# Questions for an Antibody Facing a ParB/Sulfiredoxin Domain-Containing Protein

The target is a ParB/Sulfiredoxin domain-containing protein: MRLEKIEVSKIKVGDRVRKDLGDIEGLARSIEDIGLLNPITVWRGGDGTYNLVAGERRLEACKRLGWEEIEAIVLEAGESEP

The starting design is an antibody Fv, numbered sequentially along each chain: VH: EVQLVESGGGLVQPGGSLRLSCAASGYTFTAYAMNWVRQAPGKGLEWVGWIRTRRGIPTYAADFKRRFTFSLDTSKSTAYLQMNSLRAEDTAVYYCAKNSQPRKYVSNRMDVWGQGTLVTVSS VL: DIQMTQSPSSLSASVGDRVTITCSASQDIFFILNWYQQKPGKAPKVLIYFTAFLQSGVPSRFSGSGSGTDFTLTISSLQPEDFATYYCQQTEYLPLTFGQGTKVEIK

Predicted complex (target, then binder):
């Protein structure tokens, strides 16, 4: 796995297990104040896209802040997923 | 060089109060959250909470919310921990610890710690 | 709250041994786990963040692995300066929580 900055527009969000994301505005304010504390986790896709594994709230908050890139733990094919 | 220096620890009676200080230097104080972590003698690490230093927004672990208060003096790059109604179980070394990244470079790891200040609550 | 359980509580090993410490989370924390080292009378210092990334200045004999709920810190060739207590920490969910610690003693 690698720690990379990836384009937000290339991240595919699958069906959510959790329907309620909670207070995204509060999370966005925290990110604006002190930054993104934890990376999101993605699988690298074969087509130059990424599939979200974890961090949907963080991704949504960063989208609302207008971020074009986000730091991610990028998993490669054949690695263990949580 | 990034440094954190705690002060204000000492001996206090049960029911008493004490204010700890954490003086920060070598970085932009308002860009990083400040954690408070304690360690009772012979015990492990316990997160007390953190304060977001840009807007002064605290978050406490539930056990401390009623008796402990975080505050800041940004002009002095200093965080404070006000402890009230102290009990024997509050005896511990108290550390401040800086979050590692402001933004874009994430981790909620505590990459710089102070030396700690001892609080002893005893008759 | 997420409970972090370390195993073993203590161990003794010789210089040059491979040492393995485990950490289990009470629920899925994905990869959001740090390892700290604390020497007697000193503040903790971060060794590893996000399961497997080495903090700058930390020797390459330290490594981390795992995902989900089960994580491992490995010291590939134990050195005398590695006598310390090691703590895992999750930061995926509030409150931030540490394991109970693993004390490593050099024989």
């Amino acid at each position: 796995m690698r720690l990379e900055k990836i384009e937000v527009s290339k991240i595919k969000v699958g069906d959510r297990v959790r329907k309620d994301l909670g207070d995204i505005e509060g999370l966005a304010r925290s990110i604006e104040d002190i930054g993104l504390l934890n990376p999101i986790t993605v699988w690298r896709g074969g087509d130059g896209t990424y599939n979200l594994v974890a961090g949907e709230r963080r991704l949504e908050a960063c989208k609302r802040l207008g971020w074009e890139e986000i730091e991610a733990i990028v998993l490669e094919a054949g690695e263990s997923e949580p | 060089e990034v440094q954190l220096v705690e002060s204000g620890g000492g001996l206090v009676q049960p029911g008493g109060s004490l204010r700890l200080s954490c003086a920060a230097s070598g970085y932009t104080f308002t860009a990083y959250a400040m954690n408070w972590v304690r360690q009772a003698p012979g015990k492990g690490l316990e997160w007390v909470g953190w304060i977001r230093t840009r807007r002064g927004i605290p978050t406490y672990a539930a056990d401390f919310k009623r008796r402990f208060t975080f505050s800041l003096d940004t002009s002095k790059s200093t965080a404070y921990l006000q402890m009230n109604s102290l009990r024997a179980e509050d005896t511990a070394v108290y550390y401040c610890a800086k979050n590692s990244q402001p933004r874009k470079y994430v981790s909620n790891r505590m990459d710089v710690w102070g030396q700690g200040t001892l609080v002893t609550v005893s008759s | 709250d997420i409970q972090m359980t370390q195993s073993p509580s203590s161990l003794s090993a010789s210089v040059g041994d491979r040492v393995t410490i485990t950490c289990s989370a009470s629920q899925d924390i994905f990869f959001i786990l740090n390892w700290y080292q604390q020497k007697p009378g000193k503040a903790p210092k971060v060794l590893i963040y996000f399961t497997a990334f080495l903090q700058s200045g930390v020797p390459s004999r330290f490594s981390g692995s795992g995902s989900g709920t089960d994580f491992t810190l490995t010291i590939s060739s134990l050195q005398p300066e590695d006598f310390a207590t090691y703590y895992c920490q999750q930061t995926e969910y509030l409150p931030l929580t540490f394991g109970q610690g693993t004390k490593v003693e050099i024989k």

Both the structures and the shifts in binding described here are computed, by a model that judges predicted interfaces; none has been measured.

## CDR-H3, CDR-H2 and the light CDR-L2 loop

Take the starting design as the template, the best design so far. What happens if tyrosine goes into CDR-H3 twice and CDR-L2 once, as heavy Arg103→Tyr/heavy Lys104→Tyr/light Thr51→Tyr?

Prediction: the design scores far below the template, which stays. In the template, heavy Arg103 grazes target Gly35 and Trp67, heavy Lys104 lies against Trp67, and light Thr51 touches Met1. The variant has no reliable modelled placement, so its new contacts can't be read. One likely factor is the loss of two positive charges facing a target with many acidic residues.

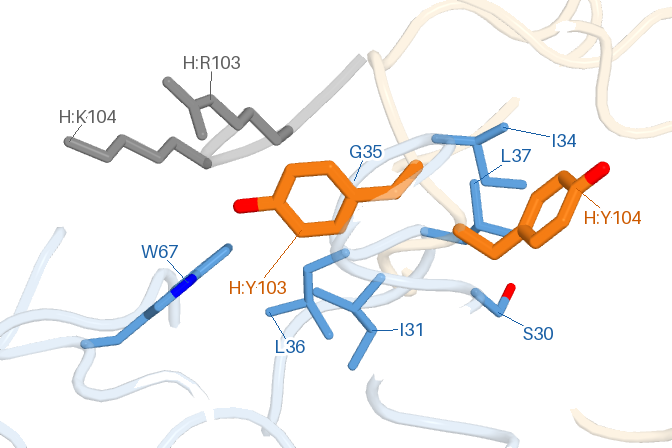
Heavy Arg103→Tyr and Lys104→Tyr laid onto the earlier design's pose, with old side chains gray, new ones orange and target residues, including Gly35 and Trp67, blue. The close-ups each come from a single predicted structure, whose polar contacts are dashed; the discussion ignores those that don't recur across predictions.

Does a conservative charge swap in CDR-H2 sit well with two changes to light-chain aromatics: heavy Arg54→Lys/light Phe30→Met/light Phe53→Asn?

Prediction: this combination is expected to destabilize the complex strongly, and the template is kept. Heavy Arg54 had a salt bridge with target Asp33 and a side-chain hydrogen bond to the backbone of Glu32. Light Phe30 rested on Pro82, and light Phe53 covered Met1, Arg2 and Leu3. The new contacts are too uncertain to describe. Small, polar asparagine is probably a poor cover for Met1 and Leu3, though the trial can't separate the three mutations.

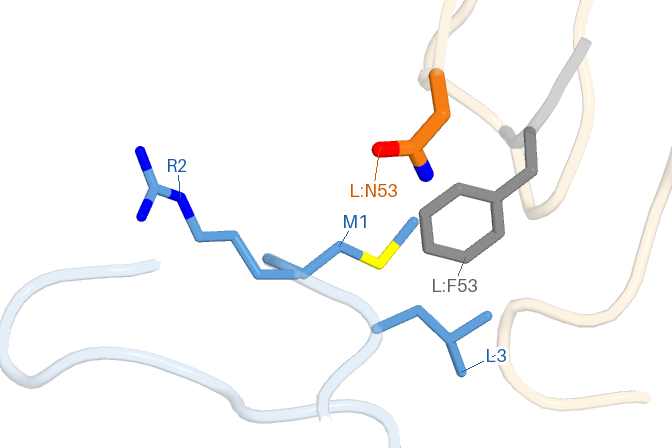
Light Phe53→Asn beside target Met1, Arg2 and Leu3.

What if CDR-H2 gains an aromatic, CDR-H3 loses a hydroxyl, and position 53 becomes a longer polar residue: heavy Arg55→Phe/heavy Ser107→Ala/light Phe53→Gln?

Prediction: the modelled interaction gets much weaker, so the template is unchanged. Heavy Arg55 had paired with target Asp33 while sitting near the like-charged Arg29. Heavy Ser107 made a backbone-to-backbone hydrogen bond with Leu37, and light Phe53 again covered Met1, Arg2 and Leu3. The model gives no trustworthy view of the replacements. Glutamine is longer than asparagine but still polar, which may again suit Met1 and Leu3 badly.

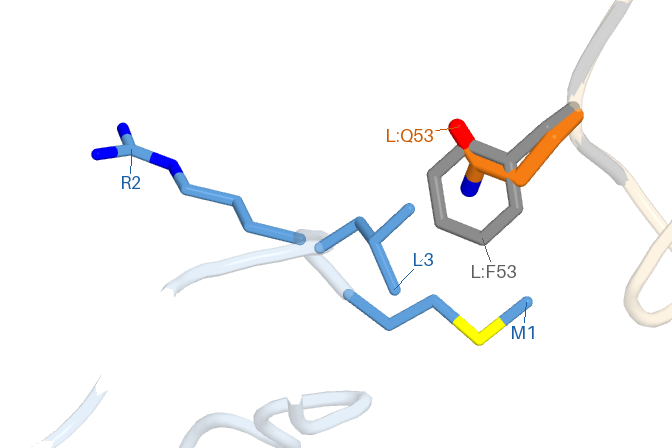
Light Phe53→Gln laid onto the earlier design's pose, near target Met1, Arg2 and Leu3.

## The light-chain edge and the outer heavy loops

Can the light chain take an acid in CDR-L1 and a shorter acid in CDR-L3: light Phe30→Glu/light Glu92→Asp?

Prediction: the design is predicted to bind more weakly, and the template stands. Light Phe30 had lain against target Pro82, and light Glu92 had formed a salt bridge with Arg58. Neither replacement has a dependable modelled position. A charged glutamate is a less natural neighbor for proline than an aromatic ring, which may be part of the cause.

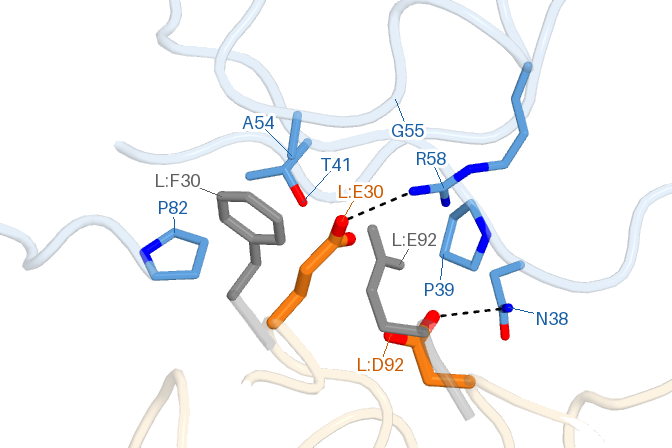
Light Phe30→Glu and Glu92→Asp, with target Ala54, Arg58 and Pro82 among the residues drawn.

Now two small polar residues enter the heavy chain, one in CDR-H2 and one in CDR-H3: heavy Ile57→Thr/heavy Pro102→Ser. Which way does the balance tip?

Prediction: the pair is predicted to stabilize the complex, and both mutations pass into the new template. The contacts hardly explain it. Heavy Ile57 only brushed target Asp33, and Thr57 has no lasting contact. Heavy Pro102 had none, while Ser102 lightly meets Ile34 and Gly35. Elsewhere, light Ser67 now touches Pro82.

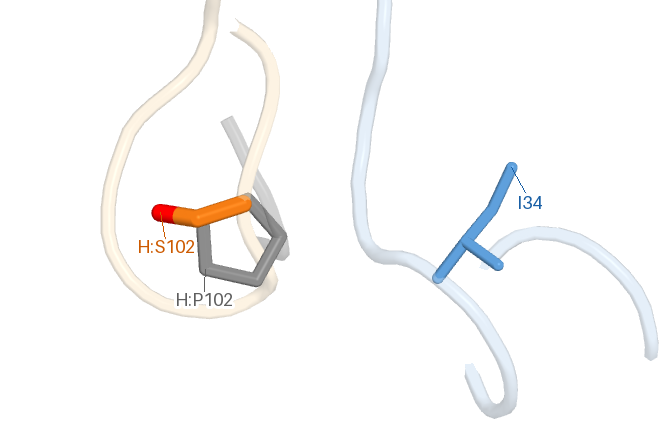
Heavy Pro102→Ser beside target Ile34.

## Heavy loops around Asp33 and Leu37

With that template, what follows from removing a charge in CDR-H2 and placing a proline in CDR-H3: heavy Arg55→Thr/heavy Val106→Pro?

Prediction: a large loss is predicted, and neither mutation is carried forward. Heavy Arg55 had a salt bridge with target Asp33; Thr55 just grazes it. Heavy Val106 had touched Leu36, Asn38, Pro39 and Glu71, with a backbone hydrogen bond to Glu71. Pro106 keeps only the contacts with Leu36 and Glu71. On this template, the lost charge pairing and backbone bond plausibly account for the fall.

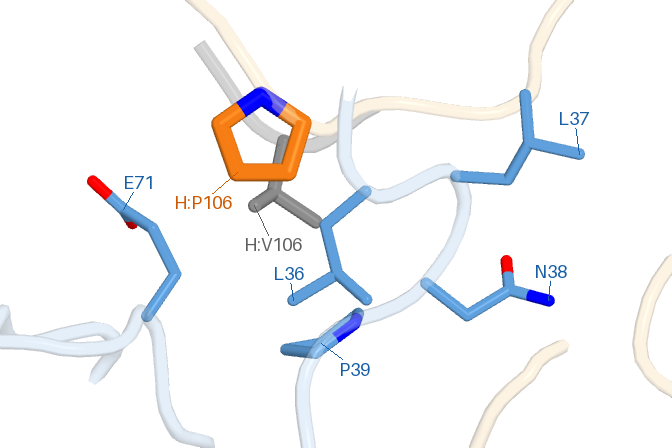
Heavy Val106→Pro, with target Leu36, Leu37, Asn38, Pro39 and Glu71.

Could a reversed charge in CDR-H2 work alongside two greasy residues in CDR-H3: heavy Arg52→Glu/heavy Gln101→Ile/heavy Ser107→Val?

Prediction: the design scores below the template, which remains in place. Heavy Arg52 had hydrogen-bonded to target Ser30 and touched Ile34; Glu52 sits against Asp33 and Ile34. Ile101 loses Gln101's contacts with Leu36 and Leu37 and its side-chain hydrogen bond to the backbone of Ile34. Val107 merely skims Leu37, where Ser107 had a backbone-to-backbone bond. Light Thr91 gains a hydrogen bond to Asn38, but heavy Val106 loses Pro39 and light Ser67 loses Pro82. Placing glutamate beside Asp33 brings like charges together, a probable handicap.

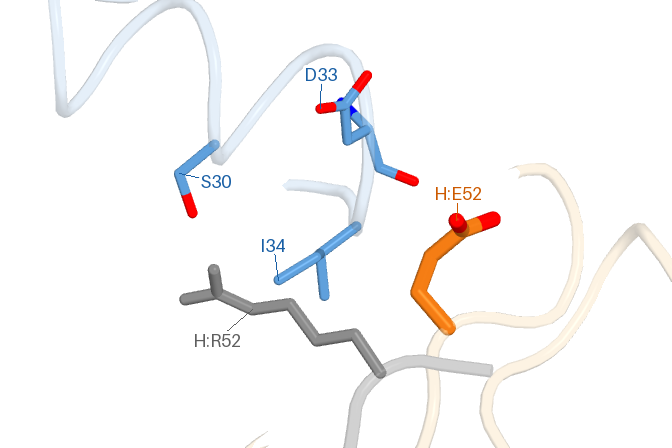
Heavy Arg52→Glu near target Ser30, Asp33 and Ile34.

What if one CDR-H3 arginine becomes tyrosine while light position 53 stays greasy but shrinks: heavy Arg103→Tyr/light Phe53→Val?

Prediction: the complex is expected to be far less stable, and the template holds. Heavy Arg103 had a side-chain hydrogen bond to the backbone of target Glu32 and lay against Asp33 and Ile34. Light Phe53 covered Met1, Arg2 and Leu3. The variant's own contacts are unresolved. Tyrosine lacks arginine's positive charge beside two acidic residues, which may matter here, though valine's smaller size could also contribute.

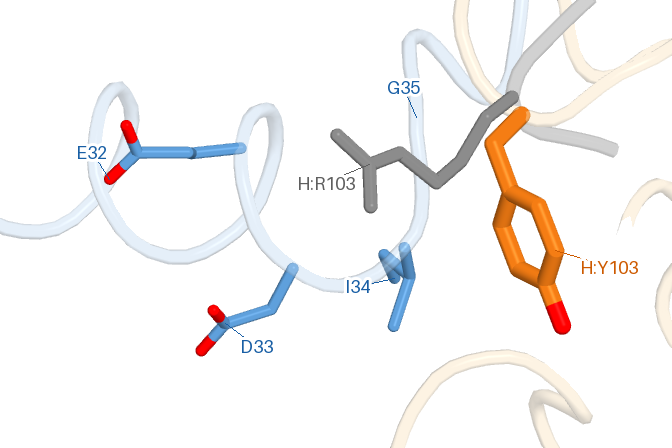
Heavy Arg103→Tyr, with target Glu32, Asp33, Ile34 and Gly35.

## Light-chain aromatics and their heavy-chain neighbors

Does moving bulk around the light chain help or hurt: light Phe30→Leu in CDR-L1/light Ala52→Phe in CDR-L2?

Prediction: the modelled interaction gets weaker, and the template is retained. Leu30 keeps Phe30's contacts with target Ala54 and Pro82. Phe52 presses on Met1, which Ala52 only brushed, but neighboring light Phe53 loses its own contact with Met1. The new aromatic seems to trade one contact for another.

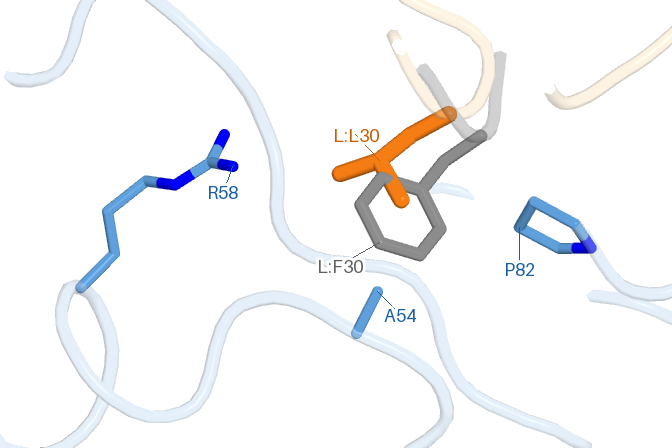
Light Phe30→Leu beside target Ala54, Arg58 and Pro82.

How much extra size can the center take: heavy Ser102→Leu/heavy Ser107→Leu in CDR-H3, with light Ile32→Trp in CDR-L1?

Prediction: this design is predicted to bind much more weakly, so nothing changes in the template. Heavy Ser102 had lightly touched target Ile34 and Gly35, heavy Ser107 had a backbone-to-backbone hydrogen bond with Leu37, and light Ile32 rested on Asn38 and Pro39. No reliable arrangement emerges for the larger residues. Crowding is a reasonable suspicion, since all three side chains grow.

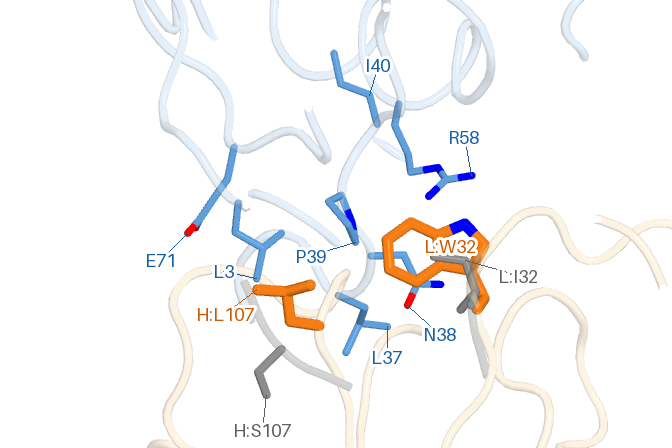
Light Ile32→Trp and heavy Ser107→Leu laid onto the earlier design's pose, with target Leu37, Asn38 and Pro39 among the residues drawn.

And if light position 32 changes only its shape while CDR-L2 trades an aromatic for proline: light Ile32→Leu/light Phe50→Pro?

Prediction: a large loss of modelled binding follows, and the template survives. Light Ile32 had lain on target Asn38 and Pro39, and light Phe50 on Leu3 and Pro39. Their replacements can't be placed with confidence. Proline lacks phenylalanine's broad aromatic ring, a possible reason, but the effect of Ile32→Leu can't be ruled out.

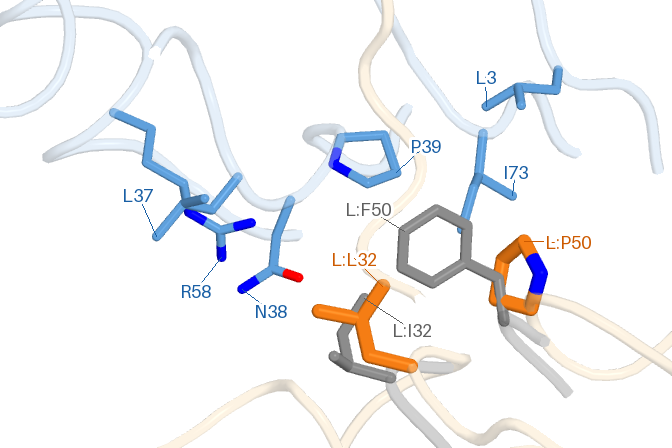
Light Phe50→Pro and Ile32→Leu, with target Leu3, Asn38 and Pro39 among the residues drawn.

Would an acid in CDR-H3 and a small polar residue in CDR-L1 be tolerated: heavy Gln101→Asp/light Phe30→Asn?

Prediction: the pair is predicted to destabilize the complex, leaving the template as it was. Asp101 loses Gln101's contacts with target Leu36 and Leu37 and its side-chain hydrogen bond to the backbone of Ile34. Asn30 still reaches Pro82 but no longer Ala54, perhaps because it is smaller than phenylalanine.

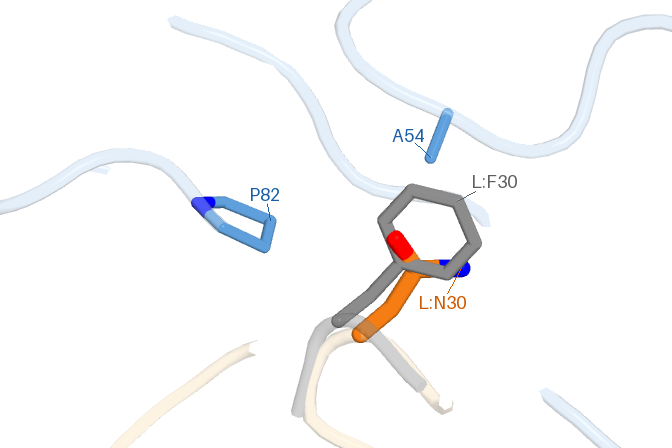
Light Phe30→Asn near target Ala54 and Pro82.

## The heavy-chain center

What do two leucines do in CDR-H3: heavy Tyr105→Leu/heavy Asn108→Leu?

Prediction: the design falls below the template, which is kept. Leu105 sits against target Glu71, where Tyr105 had grazed both Leu36 and Glu71. Leu108 only skims Leu37, and Asn108's hydrogen bond to Asn38 is gone. Light Glu92 gains a bond to Asn38, while heavy Arg55 loses Asp33. Leucine's side chain can't form hydrogen bonds, which may explain part of the loss.

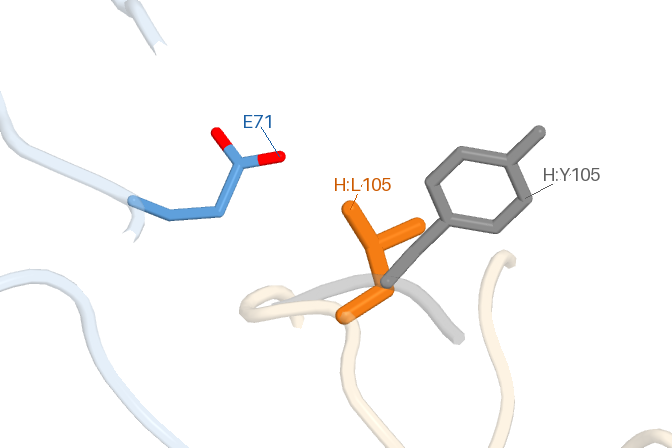
Heavy Tyr105→Leu beside target Glu71.

What if CDR-H1 gains a greasy side chain as a CDR-H2 arginine shrinks to serine: heavy Ala33→Ile/heavy Arg52→Ser?

Prediction: the design is expected to bind far more tightly, and both mutations join the new template. Ala33 had no lasting contact; Ile33 lies against target Ile34. Arg52's hydrogen bond to Ser30 and contact with Ile34 give way to a hydrogen bond from Ser52 to Asp33. Greasy isoleucine meeting greasy Ile34 is a sensible partial explanation, though the two mutations were not separated.

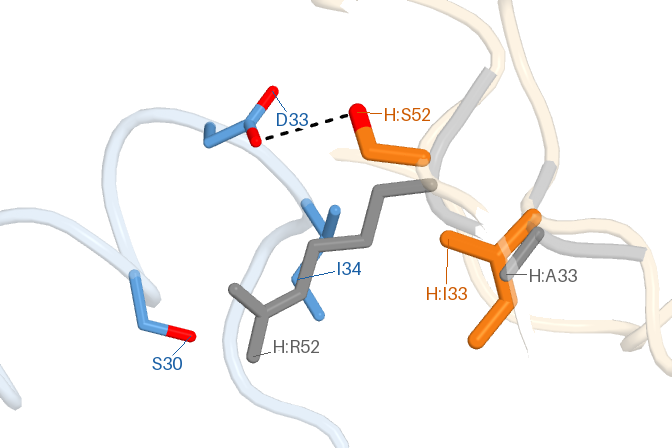
Heavy Arg52→Ser and Ala33→Ile, with target Ser30, Asp33 and Ile34.

Finally, Arg55→Thr and Val106→Pro return on this altered background, now with a glycine: heavy Arg55→Thr/heavy Gln101→Gly/heavy Val106→Pro. Does the company matter?

Prediction: this time there is a gain, and all three mutations enter the template. Arg55 no longer had its salt bridge here, so there was less to lose; Thr55 touches target Asp33 and hydrogen-bonds to it. Gly101 gives up Gln101's contact with Leu37. Pro106 exchanges Asn38, Pro39, Glu71 and the backbone bond for Gly35, Leu36 and Leu37. Ile33 adds Leu37, Trp50 adds Ile34, and Arg54's side chain bonds to the backbone of Asp33, while Asn108 loses its bond to Asn38. The changed background or Gly101 may be what lets the pair succeed.

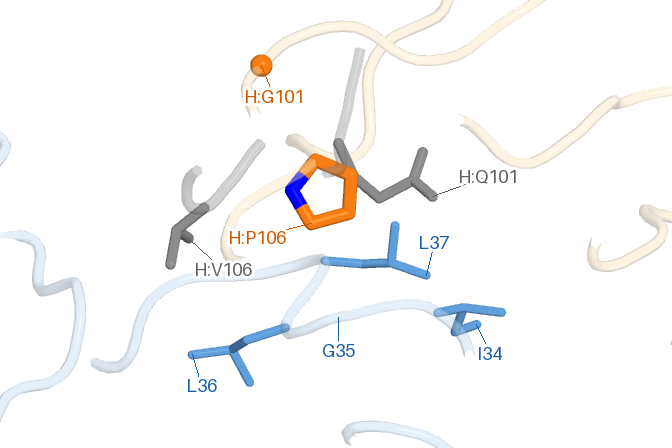
Heavy Val106→Pro and Gln101→Gly, with the old binder laid onto the new pose and target Ile34, Gly35, Leu36 and Leu37 shown.

This last template is the best design overall, predicted to bind far more tightly than the start. It carries heavy Ala33→Ile/Arg52→Ser/Arg55→Thr/Ile57→Thr/Gln101→Gly/Pro102→Ser/Val106→Pro, with an unchanged light chain: VH: EVQLVESGGGLVQPGGSLRLSCAASGYTFTAYIMNWVRQAPGKGLEWVGWISTRTGTPTYAADFKRRFTFSLDTSKSTAYLQMNSLRAEDTAVYYCAKNSGSRKYPSNRMDVWGQGTLVTVSS VL: DIQMTQSPSSLSASVGDRVTITCSASQDIFFILNWYQQKPGKAPKVLIYFTAFLQSGVPSRFSGSGSGTDFTLTISSLQPEDFATYYCQQTEYLPLTFGQGTKVEIK

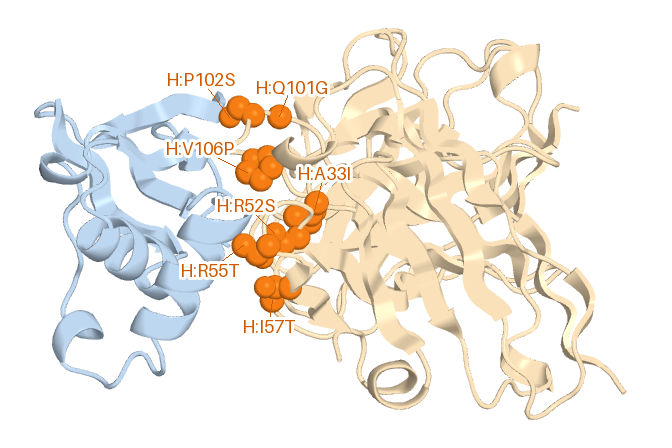
The whole final complex, with the target pale blue, the binder pale orange and the side chains that differ from the start as orange spheres.

## What this target asks of a binder

The predictions favor a greasy heavy-chain center over target Ile34 and Leu37, supplied by Ile33 and Trp50, with Pro106 covering Gly35, Leu36 and Leu37. Around Asp33 they favor small hydroxyl residues at heavy 52 and 55 beside a positive Arg54; glutamate at 52 is best avoided. Proline at 106 and threonine at 55 depend on their surroundings, since the same pair fell on one template and rose, with Gly101, on another.

In CDR-H3, keep Arg103, because both designs with tyrosine there dropped sharply, though always with other mutations. Tyr105 also looks worth keeping: in the final model it reaches Lys5, Leu36, Trp67, Ile70 and Glu71.

On the light chain, the predictions favor a large aromatic at 53 over Met1, Arg2 and Leu3; asparagine, glutamine and valine all accompanied large losses. Keep Phe50 against Leu3 and Pro39, and Ile32 against Asn38 and Pro39. Phe30 is the safer choice near Ala54, and Glu92 suits Arg58. These light-chain lessons stay tentative, because every such mutation was tested in company.